The target is a MarR family transcriptional regulator from Bacillota.

Target sequence: MDYLEEIDDRRFLFGSLFVVANKLDTLLDRDLSQFNMTSKQWLLACVIDNLFEAPPTIKEVAKEIGNSHQNVKQIALKLKEKGFLHMEKDPKDARVTRVSLTDESSRFWQGTQMHGAKFMFDVFDHITDEELAVTRRTIEKLSDNLDQMEKEREQ

Starting binder sequence: DDARKLRFILRRAISQARSGSLPFLQLPIRIYRFRRYARRAGRLSREIRRLAREFRRLARRFFRRMRRAVRQ

Predicted starting complex, target first:
């Protein structure tokens, strides 16, 4: 009985991670559209703003997000078009593009804080602190396993 | 170096929290990366542990303020 439940949980979680992530992405995308932004653009801006001391390359951002160089470049171009992102070619290698956020992007984040907080609290409504902590630890372990699998495939 | 990245992320987050400019939707990505770098770094220096405690205090206060404001 416990063995069957354990197998069922793995199959459930494997599938549901994709479905829940897609639903979250869709709802966030709909929510952000009133501010002329998509969920993918939001994620890219967050990563650029928070994780790099100096303007990162598209390749560095793509590695951090776990997405392709081409997809990240396409999203970055949309953010640039909307005035949220600077894109500059590396002076030593024209195939390398570096990205940084504009001052307009900072105003956007401050102006949408309450709306973003409400969305976040709604997503996690009815989930206890214990459930959140266990889920966080599980997600961290999954991330570590995926990192290890990626390292092994690069060897 | 993971320790240098962790110090940078913590100092930036603390500075933003103190100025009242810490964007709420950016916290999840920052917190995720903070925990990931801390796990990979293993033993943390006294400085990094102090910065982490300070950020947690500020983030908790900020989170409570936003929760209260949203529920009005």
């Amino acid at each position: 009985m416990d063995y069957l439940e354990e197998i069922d949980d793995r199959r459930f979680l494997f599938g549901s991670l994709f479905v829940v992530a897609n639903k979250l992405d869709t709802l966030l995308d709909r929510d952000l559209s009133q501010f002329n932004m998509t969920s993918k653009q939001w994620l890219l801006a967050c990563v650029i703003d928070n994780l790099f001391e100096a303007p990162p390359t598209i390749k560095e951002v793509a590695k951090e997000i776990g997405n392709s160089h081409q997809n990240v470049k396409q999203i970055a171009l949309k953010l640039k078009e909307k005035g949220f992102l600077h894109m500059e070619k590396d002076p030593k290698d024209a195939r390398v593009t570096r990205v940084s956020l504009t001052d307009e992007s900072s105003r956007f984040w401050q102006g949408t804080q309450m709306h973003g907080a409400k969305f976040m609290f709604d997503v996690f409504d009815h989930i206890t602190d214990e459930e959140l902590a266990v889920t966080r630890r599980t997600i961290e372990k999954l991330s570590d396993n995926l990192d290890q699998m990626e390292k092994e495939r690069e060897q | 170096d993971d320790a240098r990245k962790l110090r940078f992320i913590l100092r930036r987050a603390i500075s933003q929290a103190r100025s009242g400019s810490l964007p709420f939707l950016q916290l999840p990505i920052r917190i995720y990366r903070f925990r990931r770098y801390a796990r990979r770094a293993g033993r943390l220096s006294r400085e990094i542990r102090r910065l982490a405690r300070e950020f947690r205090r500020l983030a908790r206060r900020f989170f409570r303020r936003m929760r209260r404001a949203v529920r009005q």

The structures and binding effects described here, however plausible, are computed predictions rather than measurements.

What happens when the starting binder takes two edits in helix 2, Pro28 to Ser and Arg36 to Tyr?

Result: The pair is predicted to improve binding, and this mutant becomes the running best. Position 36 trades a salt bridge with target Asp147 for a hydrogen bond. Ser28, like the proline, only grazes the target, while binder Leu25 gains contact with target Met120. Neither edit can be credited alone.

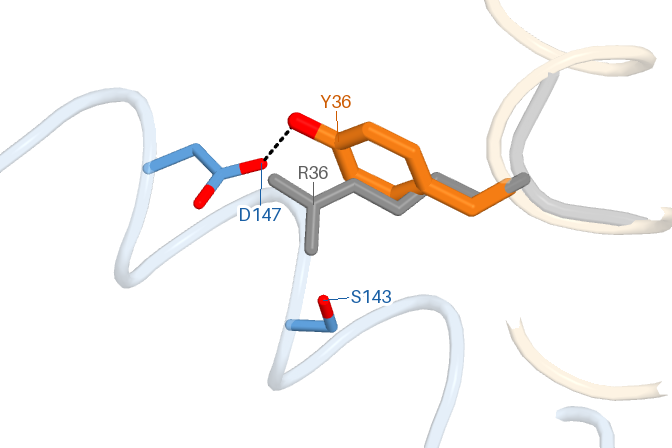
Arg36 to Tyr, with the old side chain in gray, the new one in orange, and target Ser143 and Asp147 in blue. Here and below, any dashes link polar atoms that lie close in one sampled model; some don't hold up in repeat predictions, and the text doesn't count them.

How does changing binder Ser28 to Tyr turn out?

Result: It is expected to hurt, so serine stays. Serine brushes target Trp42 and Met120, whereas tyrosine finds no lasting contact, and binder Arg33 loses its hydrogen bond to the backbone of target Glu64. The ring may be too bulky here.

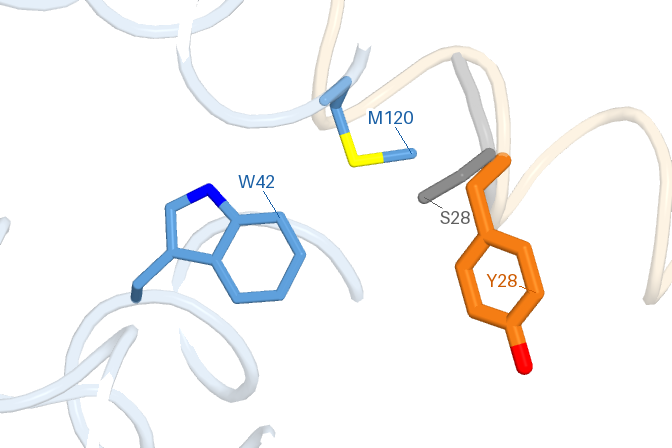
Ser28 to Tyr, with target Trp42 and Met120.

In binder helix 1, what does Phe8 to Trp do?

Result: It is predicted to be tolerated, without benefit, and is not kept. The larger ring retains target Leu51, Phe52 and Glu53 and adds Asn50, but binder Ile9 loses target Leu51, perhaps offsetting the gain.

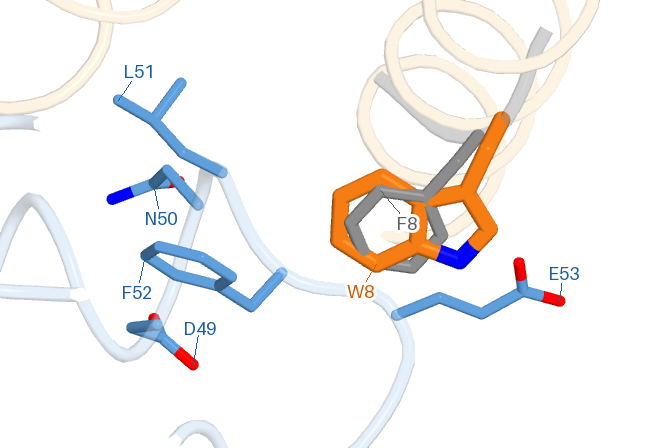
Phe8 to Trp, beside target Asp49 through Glu53.

What about Arg71 to Gln, in binder helix 3?

Result: The prediction is essentially unchanged, and arginine stays. Neither side chain holds a contact with the target, which probably explains why the charge matters little.

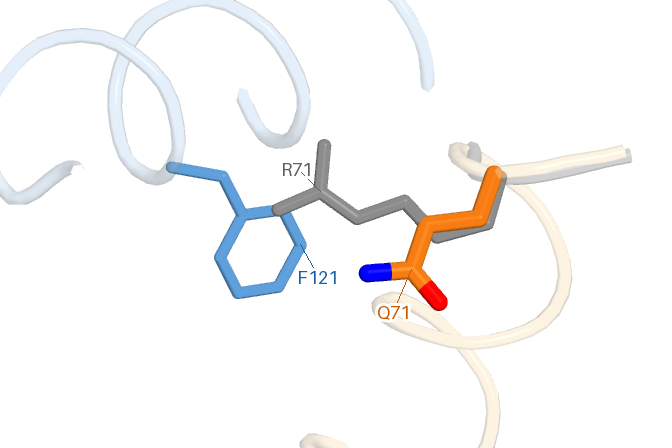
Arg71 to Gln, with target Phe121.

How does Arg35 to Ile fare in binder helix 2?

Result: The mutant comes out level in the prediction and is set aside. Isoleucine removes a positive charge near target Arg136 and rests against Glu140. Any relief from repulsion may be cancelled by losses elsewhere, including hydrogen bonds from binder Tyr32 and Tyr36 to target Ser143 and Asp147.

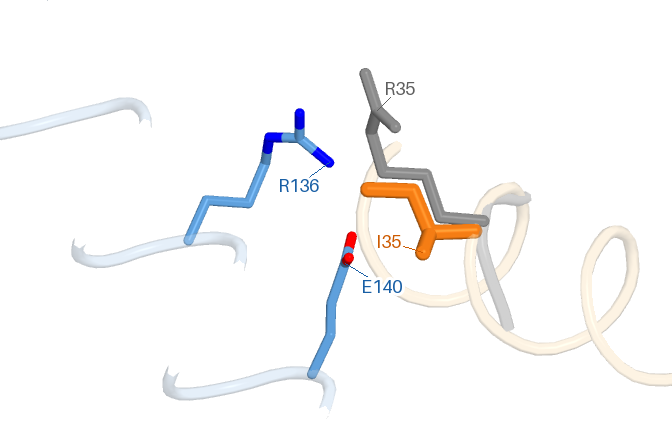
Arg35 to Ile, with target Arg136 and Glu140.

In the binder loop before helix 2, what follows from Pro23 to Asn?

Result: The edit is predicted to be advantageous and joins the running best. Proline only skims target Trp109 and Gln113, whereas asparagine lies against Trp109 and hydrogen-bonds to its backbone. Binder Gln26 also gains a hydrogen bond to target Asp49, and binder Ile29 reaches target Trp42. A hydrogen-bond donor, which proline lacks, may help seat the loop.

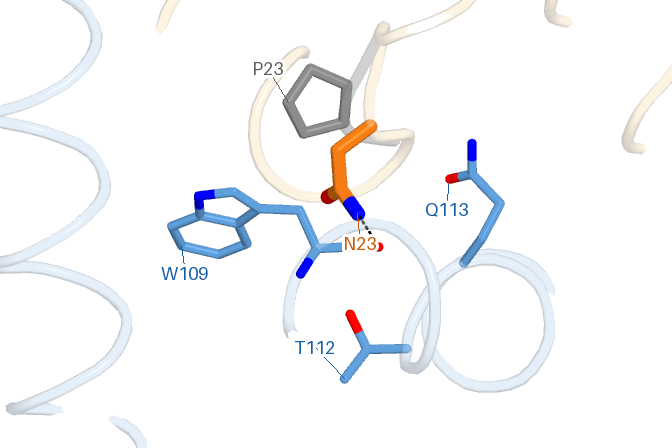
Pro23 to Asn, with target Trp109, Thr112 and Gln113.

What is the effect of Arg67 to Lys, in binder helix 3?

Result: Predicted binding is about the same, so arginine remains. Either long side chain can lie against target Phe121. Binder Ile29 loses contact with target Trp42, at no evident cost.

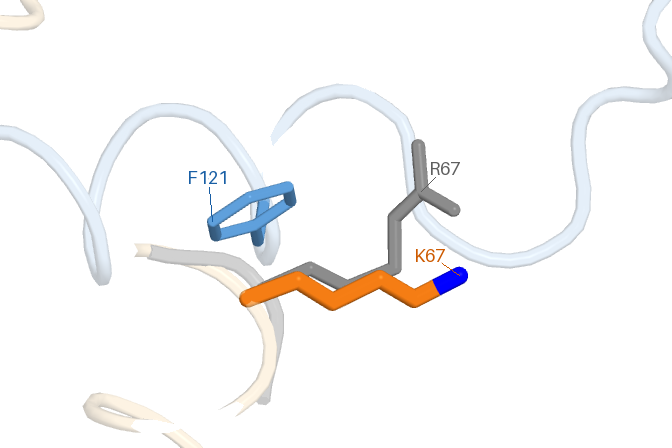
Arg67 to Lys, beside target Phe121.

At the start of binder helix 2, what if Phe24 is changed to Ser?

Result: The edit is predicted to be tolerated but is not carried forward. Phenylalanine covers target Ala117, Met120 and Phe121, a patch that serine hardly reaches. New contacts may compensate: binder Gly20 and Asn23 hydrogen-bond to target Gln113 and Thr112, respectively, and binder Leu25 meets target Leu28.

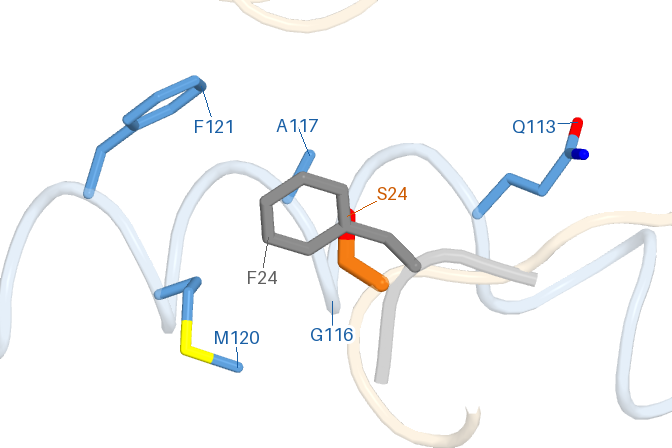
Phe24 to Ser, with target Gln113, Gly116, Ala117, Met120 and Phe121.

Further along that helix, how does binder Arg33 to Phe compare?

Result: It comes out ahead in the prediction and is kept. Arginine touches target Leu51 and forms a salt bridge and a hydrogen bond with Glu64. Phenylalanine gives up those polar links and settles against target Val47, Leu51 and Glu64, suggesting that covering this partly hydrophobic patch is worth more than pairing with its charge.

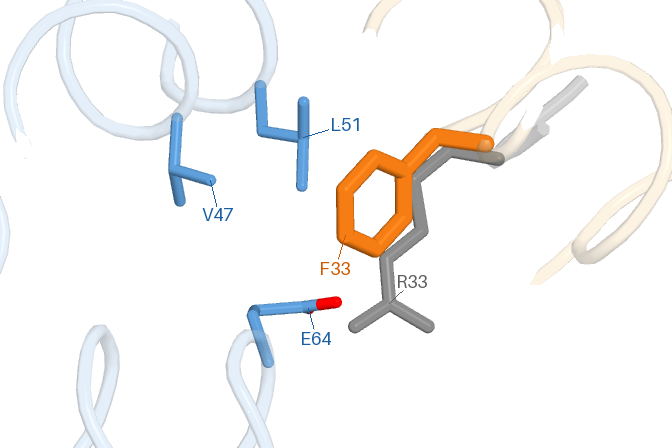
Arg33 to Phe, with target Val47, Leu51 and Glu64.

Back in binder helix 1, what comes of Phe8 to His?

Result: The predicted effect is neutral, and phenylalanine stays. Histidine keeps the contacts with target Leu51, Phe52 and Glu53 and hydrogen-bonds to the Phe52 backbone. Binder Lys5 also gains a salt bridge with target Glu64. Such polar additions may bring little because they compete with water.

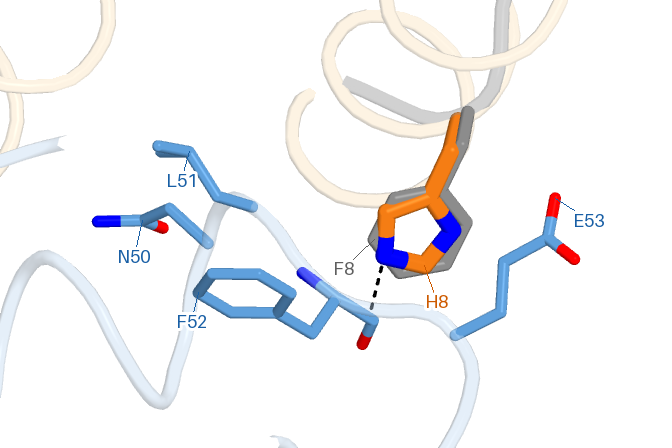
Phe8 to His, beside target Asn50 through Glu53.

What does Gln26 to Leu do in binder helix 2?

Result: It is predicted to impair binding and is dropped. Leucine still touches target Cys46 and Trp109 but cannot make glutamine's hydrogen bonds to Asp49 and Asn50. Nonpolar contact alone seems insufficient here.

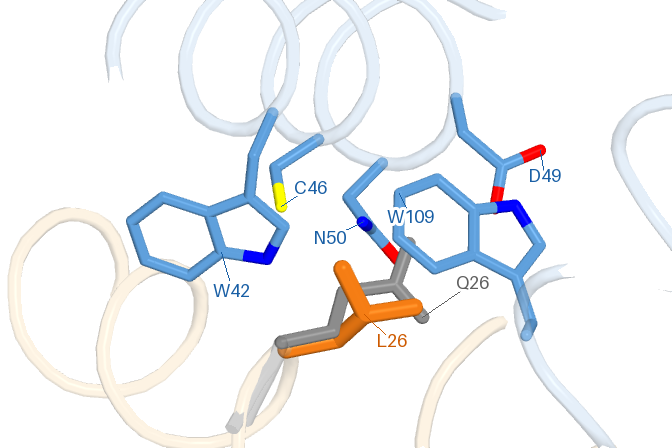
Gln26 to Leu, with target Trp42, Cys46, Asp49, Asn50 and Trp109.

How does the binder respond to Phe24 to Tyr?

Result: The mutant ties in the prediction, leaving the running best unchanged. Tyrosine keeps target Ala117 and Met120 but exchanges Phe121 for Gly116. The binder loop gains hydrogen bonds while binder Phe63 and Met66 lose contacts, possibly an even trade. As with serine, the interface appears to adjust around this position.

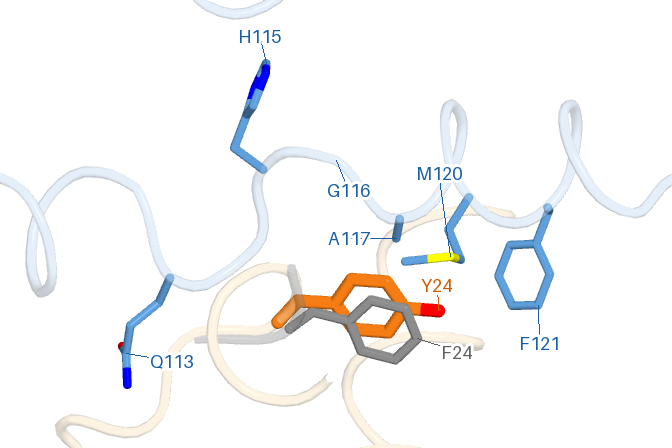
Phe24 to Tyr, with target Gln113, Gly116, Ala117, Met120 and Phe121.

What if the binder combines Phe8 to Val in helix 1 with Leu25 to Val in helix 2?

Result: Together they are predicted to be damaging, and neither is kept. Position 8 loses target Leu51, and position 25 loses target Met120 while retaining Trp42 and Gly116. Binder Gln26 also loses its hydrogen bond to target Asp49. Valine may be too short at either site or both; this mutant cannot separate them.

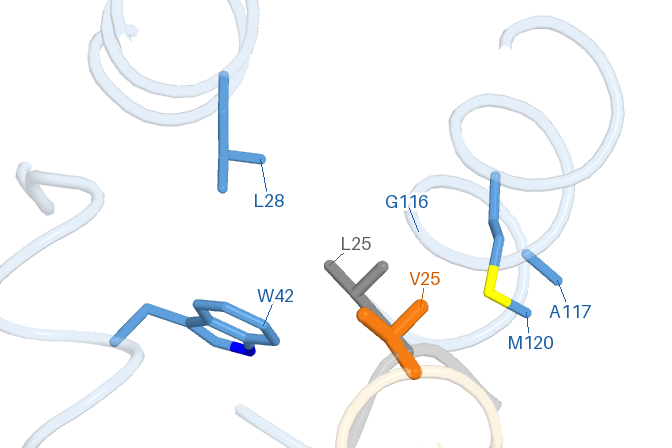
Leu25 to Val, with target Leu28, Trp42, Gly116, Ala117 and Met120.

Where does Tyr32 to His, in binder helix 2, leave the design?

Result: Little change in binding is expected, and tyrosine is retained. The hydrogen bond to target Ser143 disappears, and histidine finds no stable partner. That bond may be dispensable, or new ones from the binder loop to target Thr112 and Gln113 may make up for it.

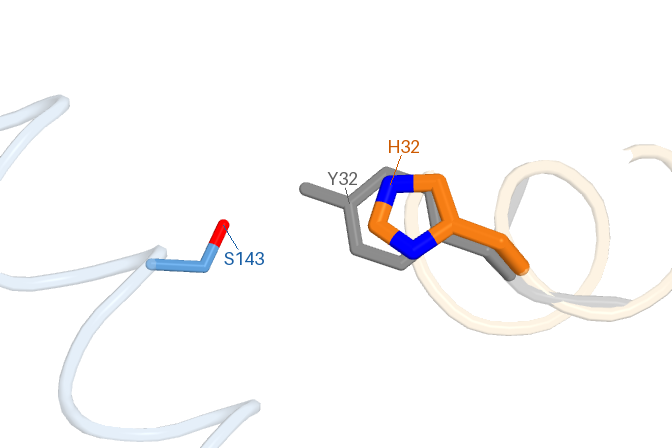
Tyr32 to His, with target Ser143.

What happens with Lys5 to Tyr in binder helix 1 plus Met66 to Tyr in helix 3?

Result: The pair is predicted to be tolerated, with no advantage, and is not adopted. Position 5 swaps a hydrogen bond to the target Leu51 backbone for contact with Leu51 and Phe52. Position 66 adds a hydrogen bond to target Gln113 and shifts from Ala117 to Met114. These may be even exchanges, or one edit may mask the other.

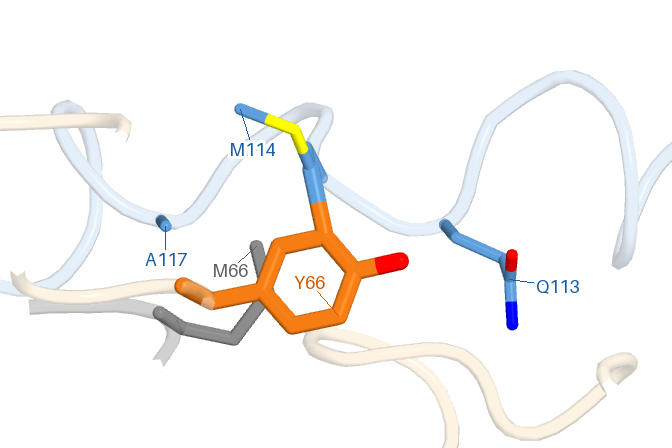
Met66 to Tyr, with target Gln113, Met114 and Ala117.

How does Gln26 to Asn fare in binder helix 2?

Result: It is expected to help and enters the running best. The shorter amide still touches target Cys46 and Trp109 and, unlike leucine, preserves the hydrogen bonds to Asp49 and Asn50. Target Asp49 also gains a salt bridge from binder Arg30, perhaps because asparagine leaves more room. Binder Gln16 bonds to the same aspartate, but it also does so in mutants with no predicted gain.

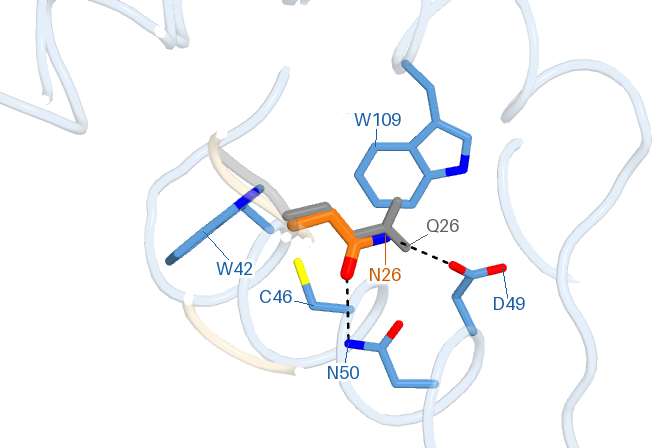
Gln26 to Asn, with target Trp42, Cys46, Asp49, Asn50 and Trp109.

The overall best design carries Pro23 to Asn, Gln26 to Asn, Pro28 to Ser, Arg33 to Phe and Arg36 to Tyr. It comes out far ahead of the start in the prediction, with a confidently modelled interface.

Final binder sequence: DDARKLRFILRRAISQARSGSLNFLNLSIRIYFFRYYARRAGRLSREIRRLAREFRRLARRFFRRMRRAVRQ

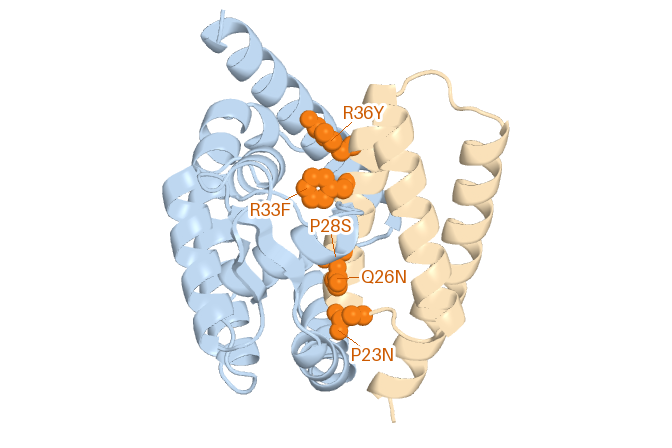
The whole final complex, with the target in pale blue, the binder in pale orange, and side chains that differ from the start as orange spheres.

Against this target, the predictions favor an interface centred on binder helix 2 and the preceding loop. They prefer asparagine at 23 to bond with the target Trp109 backbone, a short amide at 26 for target Asp49 and Asn50, and a hydrophobic ring at 33 against target Val47 and Leu51. Binder Leu25 and Ile29 supply nonpolar contact around target Trp42, while binder Arg12, Arg30 and Arg39 pair with acidic residues. Binder Ser28 and Tyr36 are supported only as a pair.

Binder position 8 accepts various rings, and positions 24, 32, 35, 67 and 71 tolerate the substitutions tried without predicted gain. The predictions argue against a bulky ring at 28, a nonpolar replacement for the amide at 26, and shortening the side chains at 8 and 25 together.